# An antibody against a bacterial polysaccharide biosynthesis protein

## The chemistry of the site

How does one antibody fit a surface that is greasy in one place, charged in the next, and offers bare backbone in between? Hydrophobic groups need covering, while any polar group that loses its water needs a new partner. That is the problem posed by our target, a bacterial polysaccharide biosynthesis protein.

The target sequence: MKICLVCSSGGHFFTLRSLQELWNRYDRFWVTFPAADTKFFLRTEKAYWAYYPTNRNIKNFIKNLFLAFKILQEQKPDVIISTGAGVAVPFMYMGKILRIKTIYIESLTRIETFSLSGKLAYPVVDCMLVQWPELASKYKRAIYRGQVI

We start from this antibody Fv: VH: EVQLQESGPSLVKPSQTLSLTCSVTGDSVTSRMWSWIRKFPGNKLEYMGYIGGRGNTYYHPSLKSRISITRDTSKNQYYLQLNSVTTEDTATYYCARFPLDYWGQGTSVTVSS VL: DIVLTQSPATLSVTPGDSVSLSCRASQSVEDSLHWYQQKSHESPRLLIKYADTLESGIPSRFSGSGSGTDFTLSINSVETEDFGMYFCQQSFDLLLTFGGGTKLEIK

The two are predicted to dock like this:
């Protein structure tokens, strides 16, 4: 089993790192941004750098969509897991097109409403995980299984 | 109605541990994230961290080596411990419920010899 | 860290004036931007959540707008109880950060 791990740096990256029991026993690669935290942690991991900034940037969204196609065709992962944010969206959509399983995990900071990235991912992902039961109660396809962090 | 109230010492000596209590009424400390925030002289606010409903914690990276946030679910309280304080830790300390919709009154803490 | 820059630092107005306060983020925070009021000797009070949603119990003269990096808090017809400090705060990242504040004072 091969896992594609996609996230922004900072808290999104911290959240995905906190899920290490999920991914640490499997072949994996990362797609994120070059930042102090990601460069340090991923120095022994296989990683790709996405185009940033990603929110409200159509040019970088399109670049990341093409990047997603290239990476996913090269690596052929079985599942894409993301904690957000905007960088996740092109990977979730390309994963749907390429019939790769997709999991999006909404931020701990979103109690009652999806983030913009969560809203855009929701219609296409195979699994939408949320960290609050309030958010899960509003959306049929949103699943609450406790909090990551 | 949700209410939060800070309590603890107003004066702490450098190198000692600052210990504060937040008493919560109108909600359970197990239902949401519960935060500590401080306001420095000069009106700068700093988010210090939280304890979540399951007892999981998140801390500001600059404080990680000396901060601890804990809770007592039977008393419906949560706590801040800040070790090895310096005069730079002088601030008004607030407890608050995420998404910071309810705040305590704040407690002023001076770190001085 | 996501830096929030508020402007102006001080805004002097007469009751009845309409005002706008600015908050600019160092990177996009989507709609995860919130506004607080803090009067002298009081704790902060949440006014606007998620850029544009008025918190329950807050007067309708307050409104918020913006997305991404540029956000505005508007007060239509300032009342005497509105004077004080206003802070923006982002929750896009787990490390919550606040702006430096805007002081709304009587002219």
């Amino acid at each position: 089993m091969k896992i594609c791990l996609v996230c922004s740096s900072g808290g999104h990256f911290f959240t995905l790192r906190s899920l290490q029991e999920l991914w640490n026993r499997y072949d994996r690669f990362w797609v994120t941004f070059p930042a102090a935290d990601t460069k340090f942690f991923l120095r022994t991991e296989k990683a790709y750098w996405a185009y940033y900034p990603t929110n409200r940037n159509i040019k970088n969204f399109i670049k990341n969509l093409f990047l997603a196609f290239k990476i996913l065709q090269e690596q052929k992962p079985d599942v894409i897991i993301s904690t957000g944010a905007g960088v996740a969206v092109p990977f979730m959509y390309m994963g749907k097109i390429l019939r790769i399983k997709t999991i999006y995990i909404e931020s701990l900071t979103r109690i009652e409403t999806f983030s913009l990235s969560g809203k855009l991912a929701y219609p296409v992902v195979d699994c939408m995980l949320v960290q609050w039961p309030e958010l899960a109660s509003k959306y049929k396809r949103a699943i609450y299984r406790g909090q990551v962090i | 109605e949700v209410q939060l109230q800070e309590s603890g010492p107003s004066l702490v000596k450098p190198s000692q541990t600052l210990s504060l209590t937040c008493s919560v009424t109108g909600d359970s400390v197990t239902s949401r994230m519960w935060s500590w925030i401080r306001k420095f002289p000069g009106n700068k606010l700093e988010y210090m961290g939280y304890i979540g409903g399951r007892g999981n914690t998140y801390y500001h990276p600059s404080l990680k080596s000396r901060i601890s946030i804990t809770r007592d679910t039977s008393k419906n309280q949560y706590y801040l411990q800040l070790n090895s304080v310096t005069t730079e830790d002088t601030a008004t300390y607030y407890c608050a419920r995420f998404p910071l919709d309810y705040w305590g009154q704040g407690t002023s803490v001076t770190v001085s010899s | 860290d996501i830096v929030l820059t508020q402007s102006p630092a001080t805004l002097s107005v007469t009751p009845g004036d309409s005002v706008s306060l600015s908050c600019r983020a160092s990177q996009s925070v989507e709609d995860s931007l919130h506004w607080y009021q803090q009067k002298s000797h009081e704790s902060p009070r949440l006014l606007i959540k998620y850029a544009d949603t008025l918190e329950s119990g807050i007067p309708s003269r307050f409104s918020g707008s913006g997305s991404g990096t540029d956000f505005t808090l508007s007060i239509n017809s300032v009342e005497t109880e509105d004077f004080g400090m206003y802070f923006c705060q982002q929750s896009f990242d787990l490390l919550l950060t606040f702006g430096g504040g805007t002081k709304l004072e009587i002219k």

Residues are numbered sequentially along each chain, without an antibody numbering scheme. Every structure and every shift in binding here is a computed prediction that no experiment has checked.

At the outset, the heavy chain covers target L108, W132 and I149, while the light chain makes polar contacts with target G11, N55 and R110. Both meet at target T109. Each mutant is built on, and compared with, the best design so far, which we call the template.

## Around target L108 and the light-chain loops

We begin with heavy M33I and light L96F, a mutant that outperforms the starting design in silico. Heavy I33, in CDR-H1, rests against target L108 and W132 as the methionine did. Light L96 had no stable contact, whereas the phenylalanine reaches target T109, and heavy F98 also gains contact with target W132. Fuller packing is a plausible explanation, though we cannot divide the credit. Both mutations enter the template.

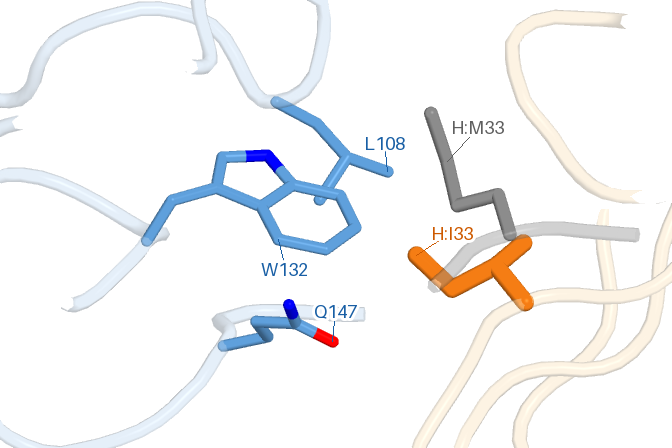
Heavy M33I beside target L108, W132 and Q147, with the old side chain gray, the new one orange and target residues blue. Only one of the repeated predictions is pictured each time, with dashes for its possible hydrogen bonds; the text counts only contacts that most of the models share.

Heavy I33T with light F92R is strongly disfavored by the calculation. The threonine keeps target W132 but lets go of L108. In CDR-L3, the arginine trades the phenylalanine's packing on target A85 for a hydrogen bond to target S8. That bond probably cannot repay the hydrophobic contact given up, and we keep the template.

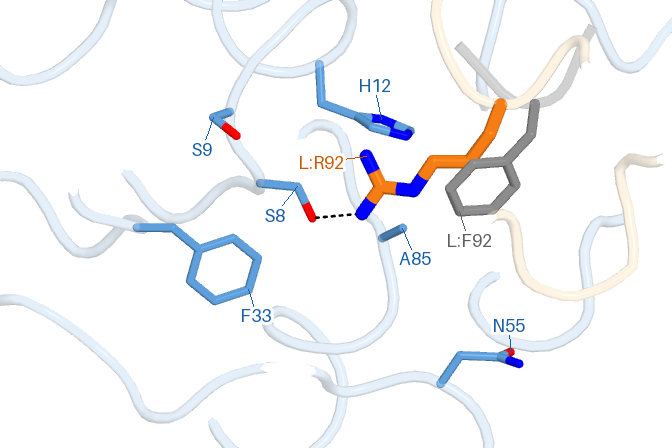
Light F92R with target S8, S9, H12, F33, N55 and A85.

Heavy G52D/Y58Q with light S28G comes out level with the template. In CDR-H2, the aspartate only grazes target L108, Q147 and I149, and the glutamine gives up the tyrosine's packing on target F14. Light G28 loses the hydrogen bond to target N55. Meanwhile heavy R32 gains a salt bridge to target E112, so gains and losses may cancel. Nothing is carried forward.

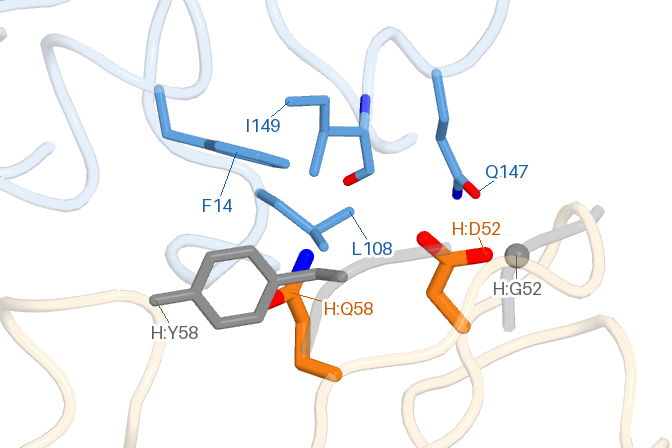
Heavy Y58Q and G52D near target F14, L108, Q147 and I149.

## Around target R110 and L116

For heavy Y50F with light Y50D, the calculation again sees no real difference. Heavy F50 lies against target I149 just as the tyrosine did, suggesting that the hydroxyl is dispensable. Light Y50, in CDR-L2, packed on target R110 and hydrogen-bonded to the backbone of target T109. The aspartate hardly reaches R110 and forms no salt bridge. The template stands.

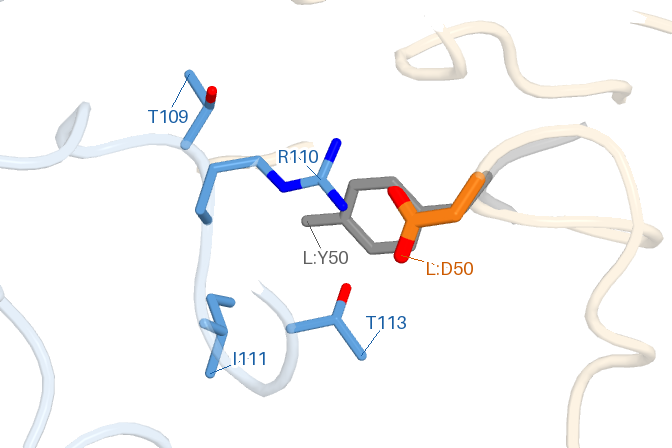
Light Y50D beside target T109, R110, I111 and T113.

Heavy R32N with light E30Y underperforms badly in silico. In the template, heavy R32 leans on target W132, and light E30, in CDR-L1, lies against target L116 and hydrogen-bonds to its backbone. The mutant cannot be placed reliably on the target, so we have no new contacts to explain the loss. We discard it.

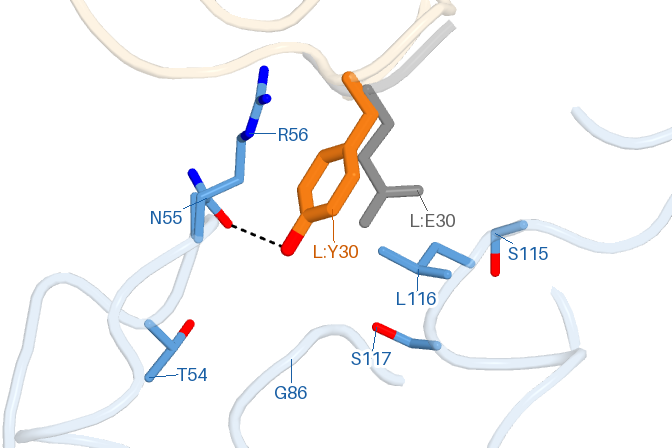
Light E30Y with target T54, N55, R56, G86, S115, L116 and S117.

The calculation disfavors the next mutant, heavy Y58W with light D31E/S91N. The tryptophan finds no lasting contact where the tyrosine met target F14. Light E31 keeps its charge, but exchanges the salt bridge with target R110 for a hydrogen bond to the backbone of target L116. Light N91 still touches target T109 but loses its backbone hydrogen bond. Even conservative changes can apparently upset polar geometry, and these are dropped.

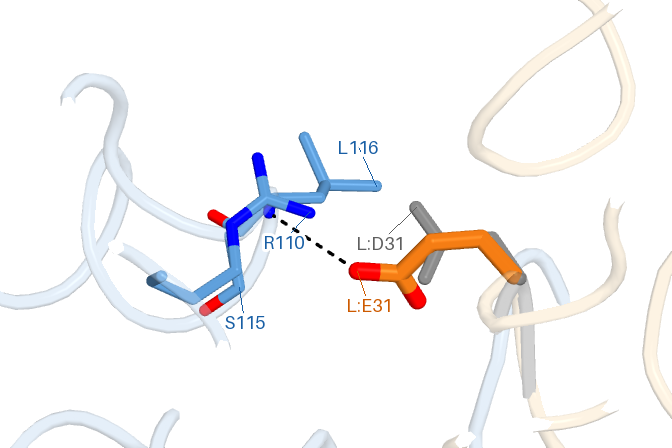
Light D31E near target R110, S115 and L116, with the old binder laid onto the new pose.

Light S32D/D93L falls far below the template in silico. At light 32, a hydrogen bond to target R110 becomes a salt bridge, which looks attractive. But light D93 was hydrogen-bonded to the backbone of target G11, and leucine can only rest against it. Leaving that backbone without its partner may be costly, as may placing another acid beside light D31. Neither mutation is kept.

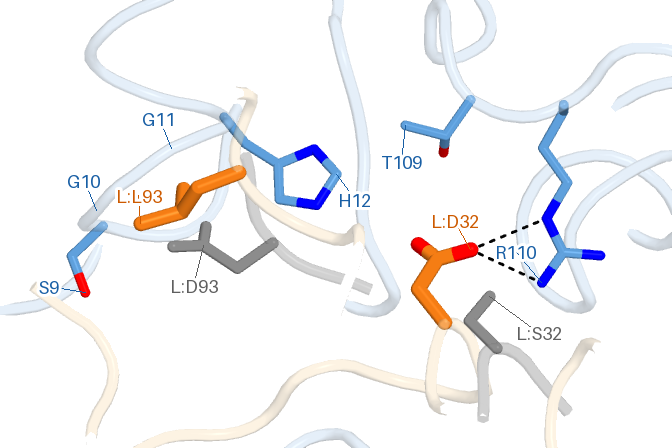
Light D93L and S32D with target S9, G10, G11, H12, T109 and R110.

## CDR-H2 and the target's C-terminal end

Heavy G52F with light S28D is favored by the calculation. The glycine scarcely reached target I149, while the phenylalanine spreads across target L108, Q147 and I149. Light D28 hydrogen-bonds to target N55, as the serine did through its backbone, and heavy R32 pairs with target E112. Heavy I33 and F98 lose touch with target L108, and heavy Y58 with target F14. The ring probably more than compensates, though it is not tested alone. This becomes the template.

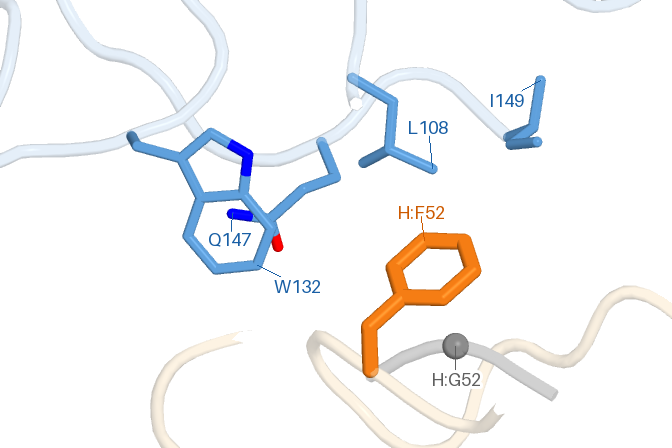
Heavy G52F beside target L108, W132, Q147 and I149.

Heavy F52I with light D31Y/F96Y underperforms by a wide margin in silico. The isoleucine holds target L108 and Q147 but misses I149. Light Y31 gives up the salt bridge with target R110 and contacts target R56 and L116 instead, while light Y96 still meets target T109. Both replacements of light D31 have lost that bridge, making it a reasonable suspect. We stay with the template.

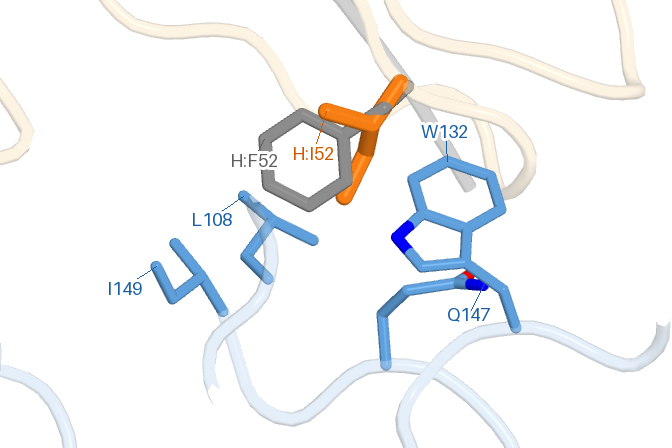
Heavy F52I near target L108, W132, Q147 and I149.

## CDR-H3 and its surroundings

The calculation weighs heavily against heavy F98T with light D93L. Heavy F98 covered target T109 and I111, and the small threonine merely brushes I111. Light L93 again forfeits the hydrogen bond to the backbone of target G11. New salt bridges appear, from heavy R32 to target E134 and from light K49 to target E112, yet they seem a poor exchange. The mutant is set aside.

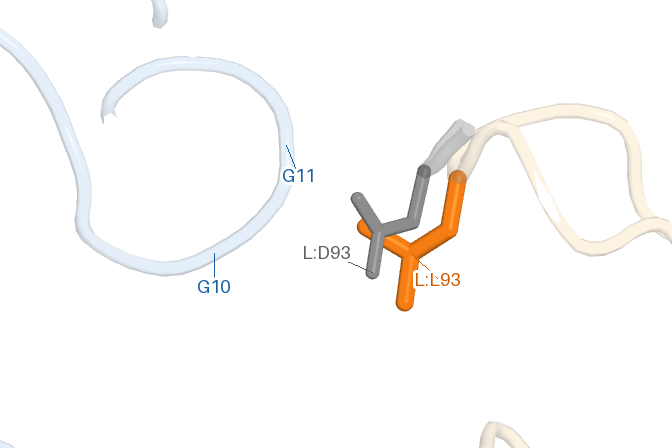
Light D93L beside target G10 and G11.

Heavy V29I/F98Y/D101E outperforms the template in silico. The tyrosine keeps the ring against target T109 and I111, and adds a hydrogen bond to the T109 backbone. Heavy positions 29 and 101 have no persistent target contact before or after. The new hydroxyl is therefore the likeliest contributor, although indirect effects remain possible. All three mutations join the template.

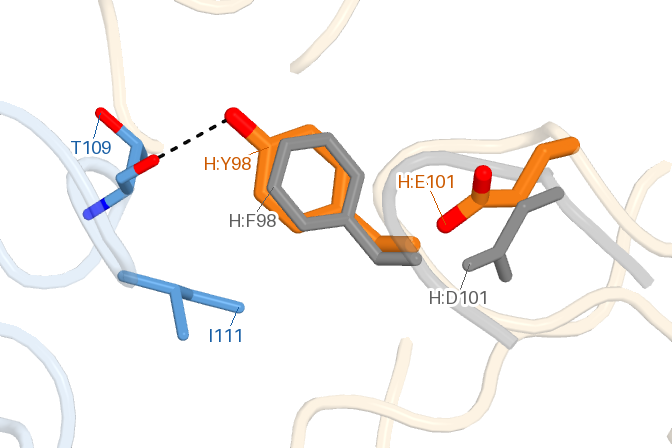
Heavy F98Y and D101E with target T109 and I111.

Heavy F52G/P99D with light D28S is sharply disfavored by the calculation. Returning to glycine removes the ring from target L108, Q147 and I149, while light S28 still hydrogen-bonds to target N55. Heavy D99, like the proline, hardly contacts target I111, but its neighbor Y98 loses both its packing on I111 and its bond to target T109. The missing ring and a disturbed CDR-H3 could each contribute. The template is unchanged.

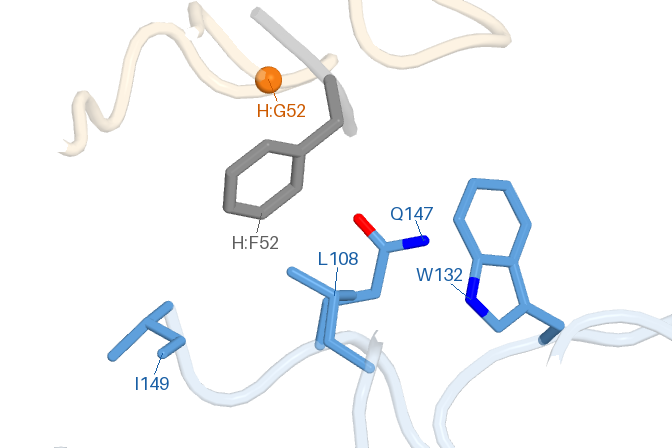
Heavy F52G near target L108, W132, Q147 and I149.

Heavy P99L with light Y50L performs much like the template in silico. Heavy L99 makes no stable contact, and light L50 only skims target R110 and T113 where the tyrosine packed on R110. Light Y50 has now been replaced twice without a net penalty, so its contact seems modest in value. We retain the template.

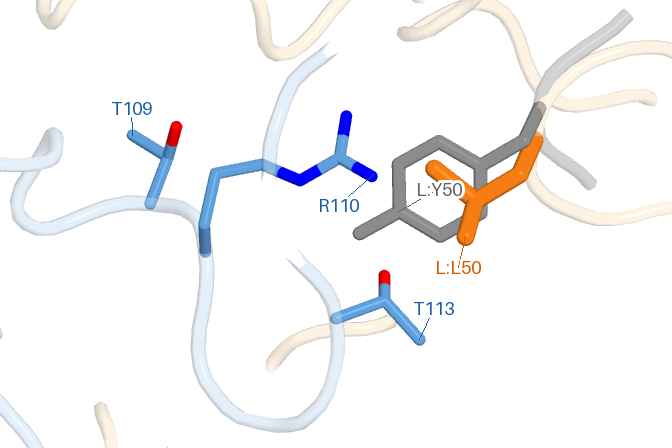
Light Y50L beside target T109, R110 and T113.

## CDR-H1 and CDR-L3

Heavy I33N with light D93N greatly underperforms in silico. Heavy N33 abandons target W132 for a hydrogen bond to target Q147. Light N93, though close to aspartate in shape, loses the bond to the backbone of target G11. The whole pose shifts, and heavy N56 loses its bond to the backbone of target I149. Either mutation might be responsible, and neither is carried forward.

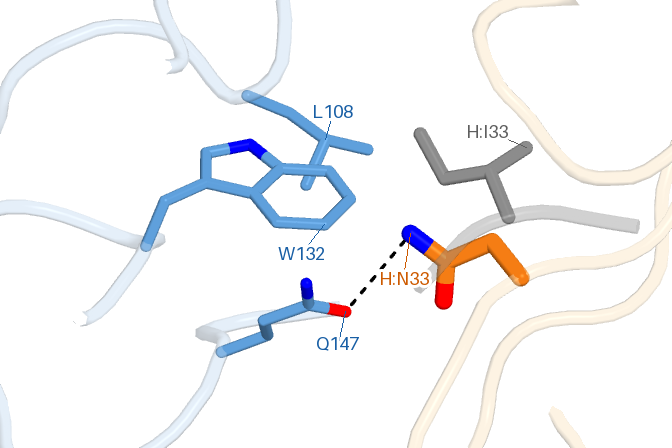
Heavy I33N near target L108, W132 and Q147, with the old binder laid onto the new pose.

## The whole interface

The best design carries heavy V29I/M33I/G52F/F98Y/D101E and light S28D/L96F. It far outperforms the start in silico, and its interface is predicted with confidence.

Its sequence: VH: EVQLQESGPSLVKPSQTLSLTCSVTGDSITSRIWSWIRKFPGNKLEYMGYIFGRGNTYYHPSLKSRISITRDTSKNQYYLQLNSVTTEDTATYYCARYPLEYWGQGTSVTVSS VL: DIVLTQSPATLSVTPGDSVSLSCRASQDVEDSLHWYQQKSHESPRLLIKYADTLESGIPSRFSGSGSGTDFTLSINSVETEDFGMYFCQQSFDLLFTFGGGTKLEIK

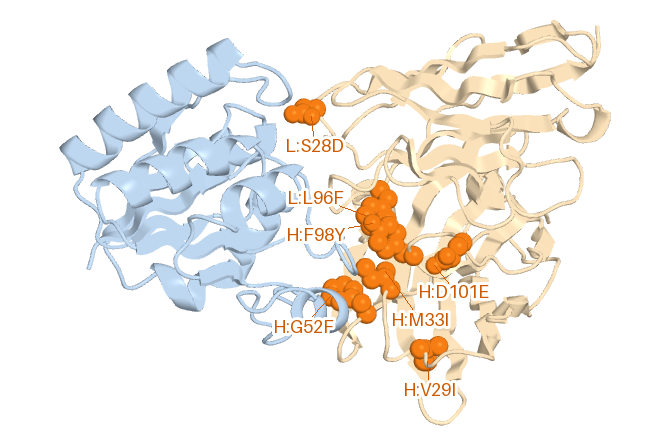
The final complex, with the target pale blue, the binder pale orange and the side chains that differ from the start as orange spheres.

So what does this target want? Since the mutations come in groups, each preference is an inference. On the hydrophobic side, the predictions favor an aromatic ring at heavy 52 over target L108, Q147 and I149, and a nonpolar side chain such as isoleucine at heavy 33 against target W132. Around target T109 they favor tyrosine at heavy 98, which both packs and hydrogen-bonds, and phenylalanine at light 96. Light F92 and L94 extend the packing to target A85 and F14.

On the polar side, they favor keeping aspartate at light 93 for the backbone of target G11, and aspartate at light 31, supported by light S32, for target R110. Heavy R32 and light E30, which meet target E112 and S117, are safest left alone. Light D28 accompanies a gain, but light 28, both positions 50 and heavy 99 appear to allow some variation.

The predictions argue against small polar residues at heavy 33 or 98, against replacing the aspartates at light 31 and 93 even with close relatives, and against giving up packing or a backbone hydrogen bond for a new salt bridge.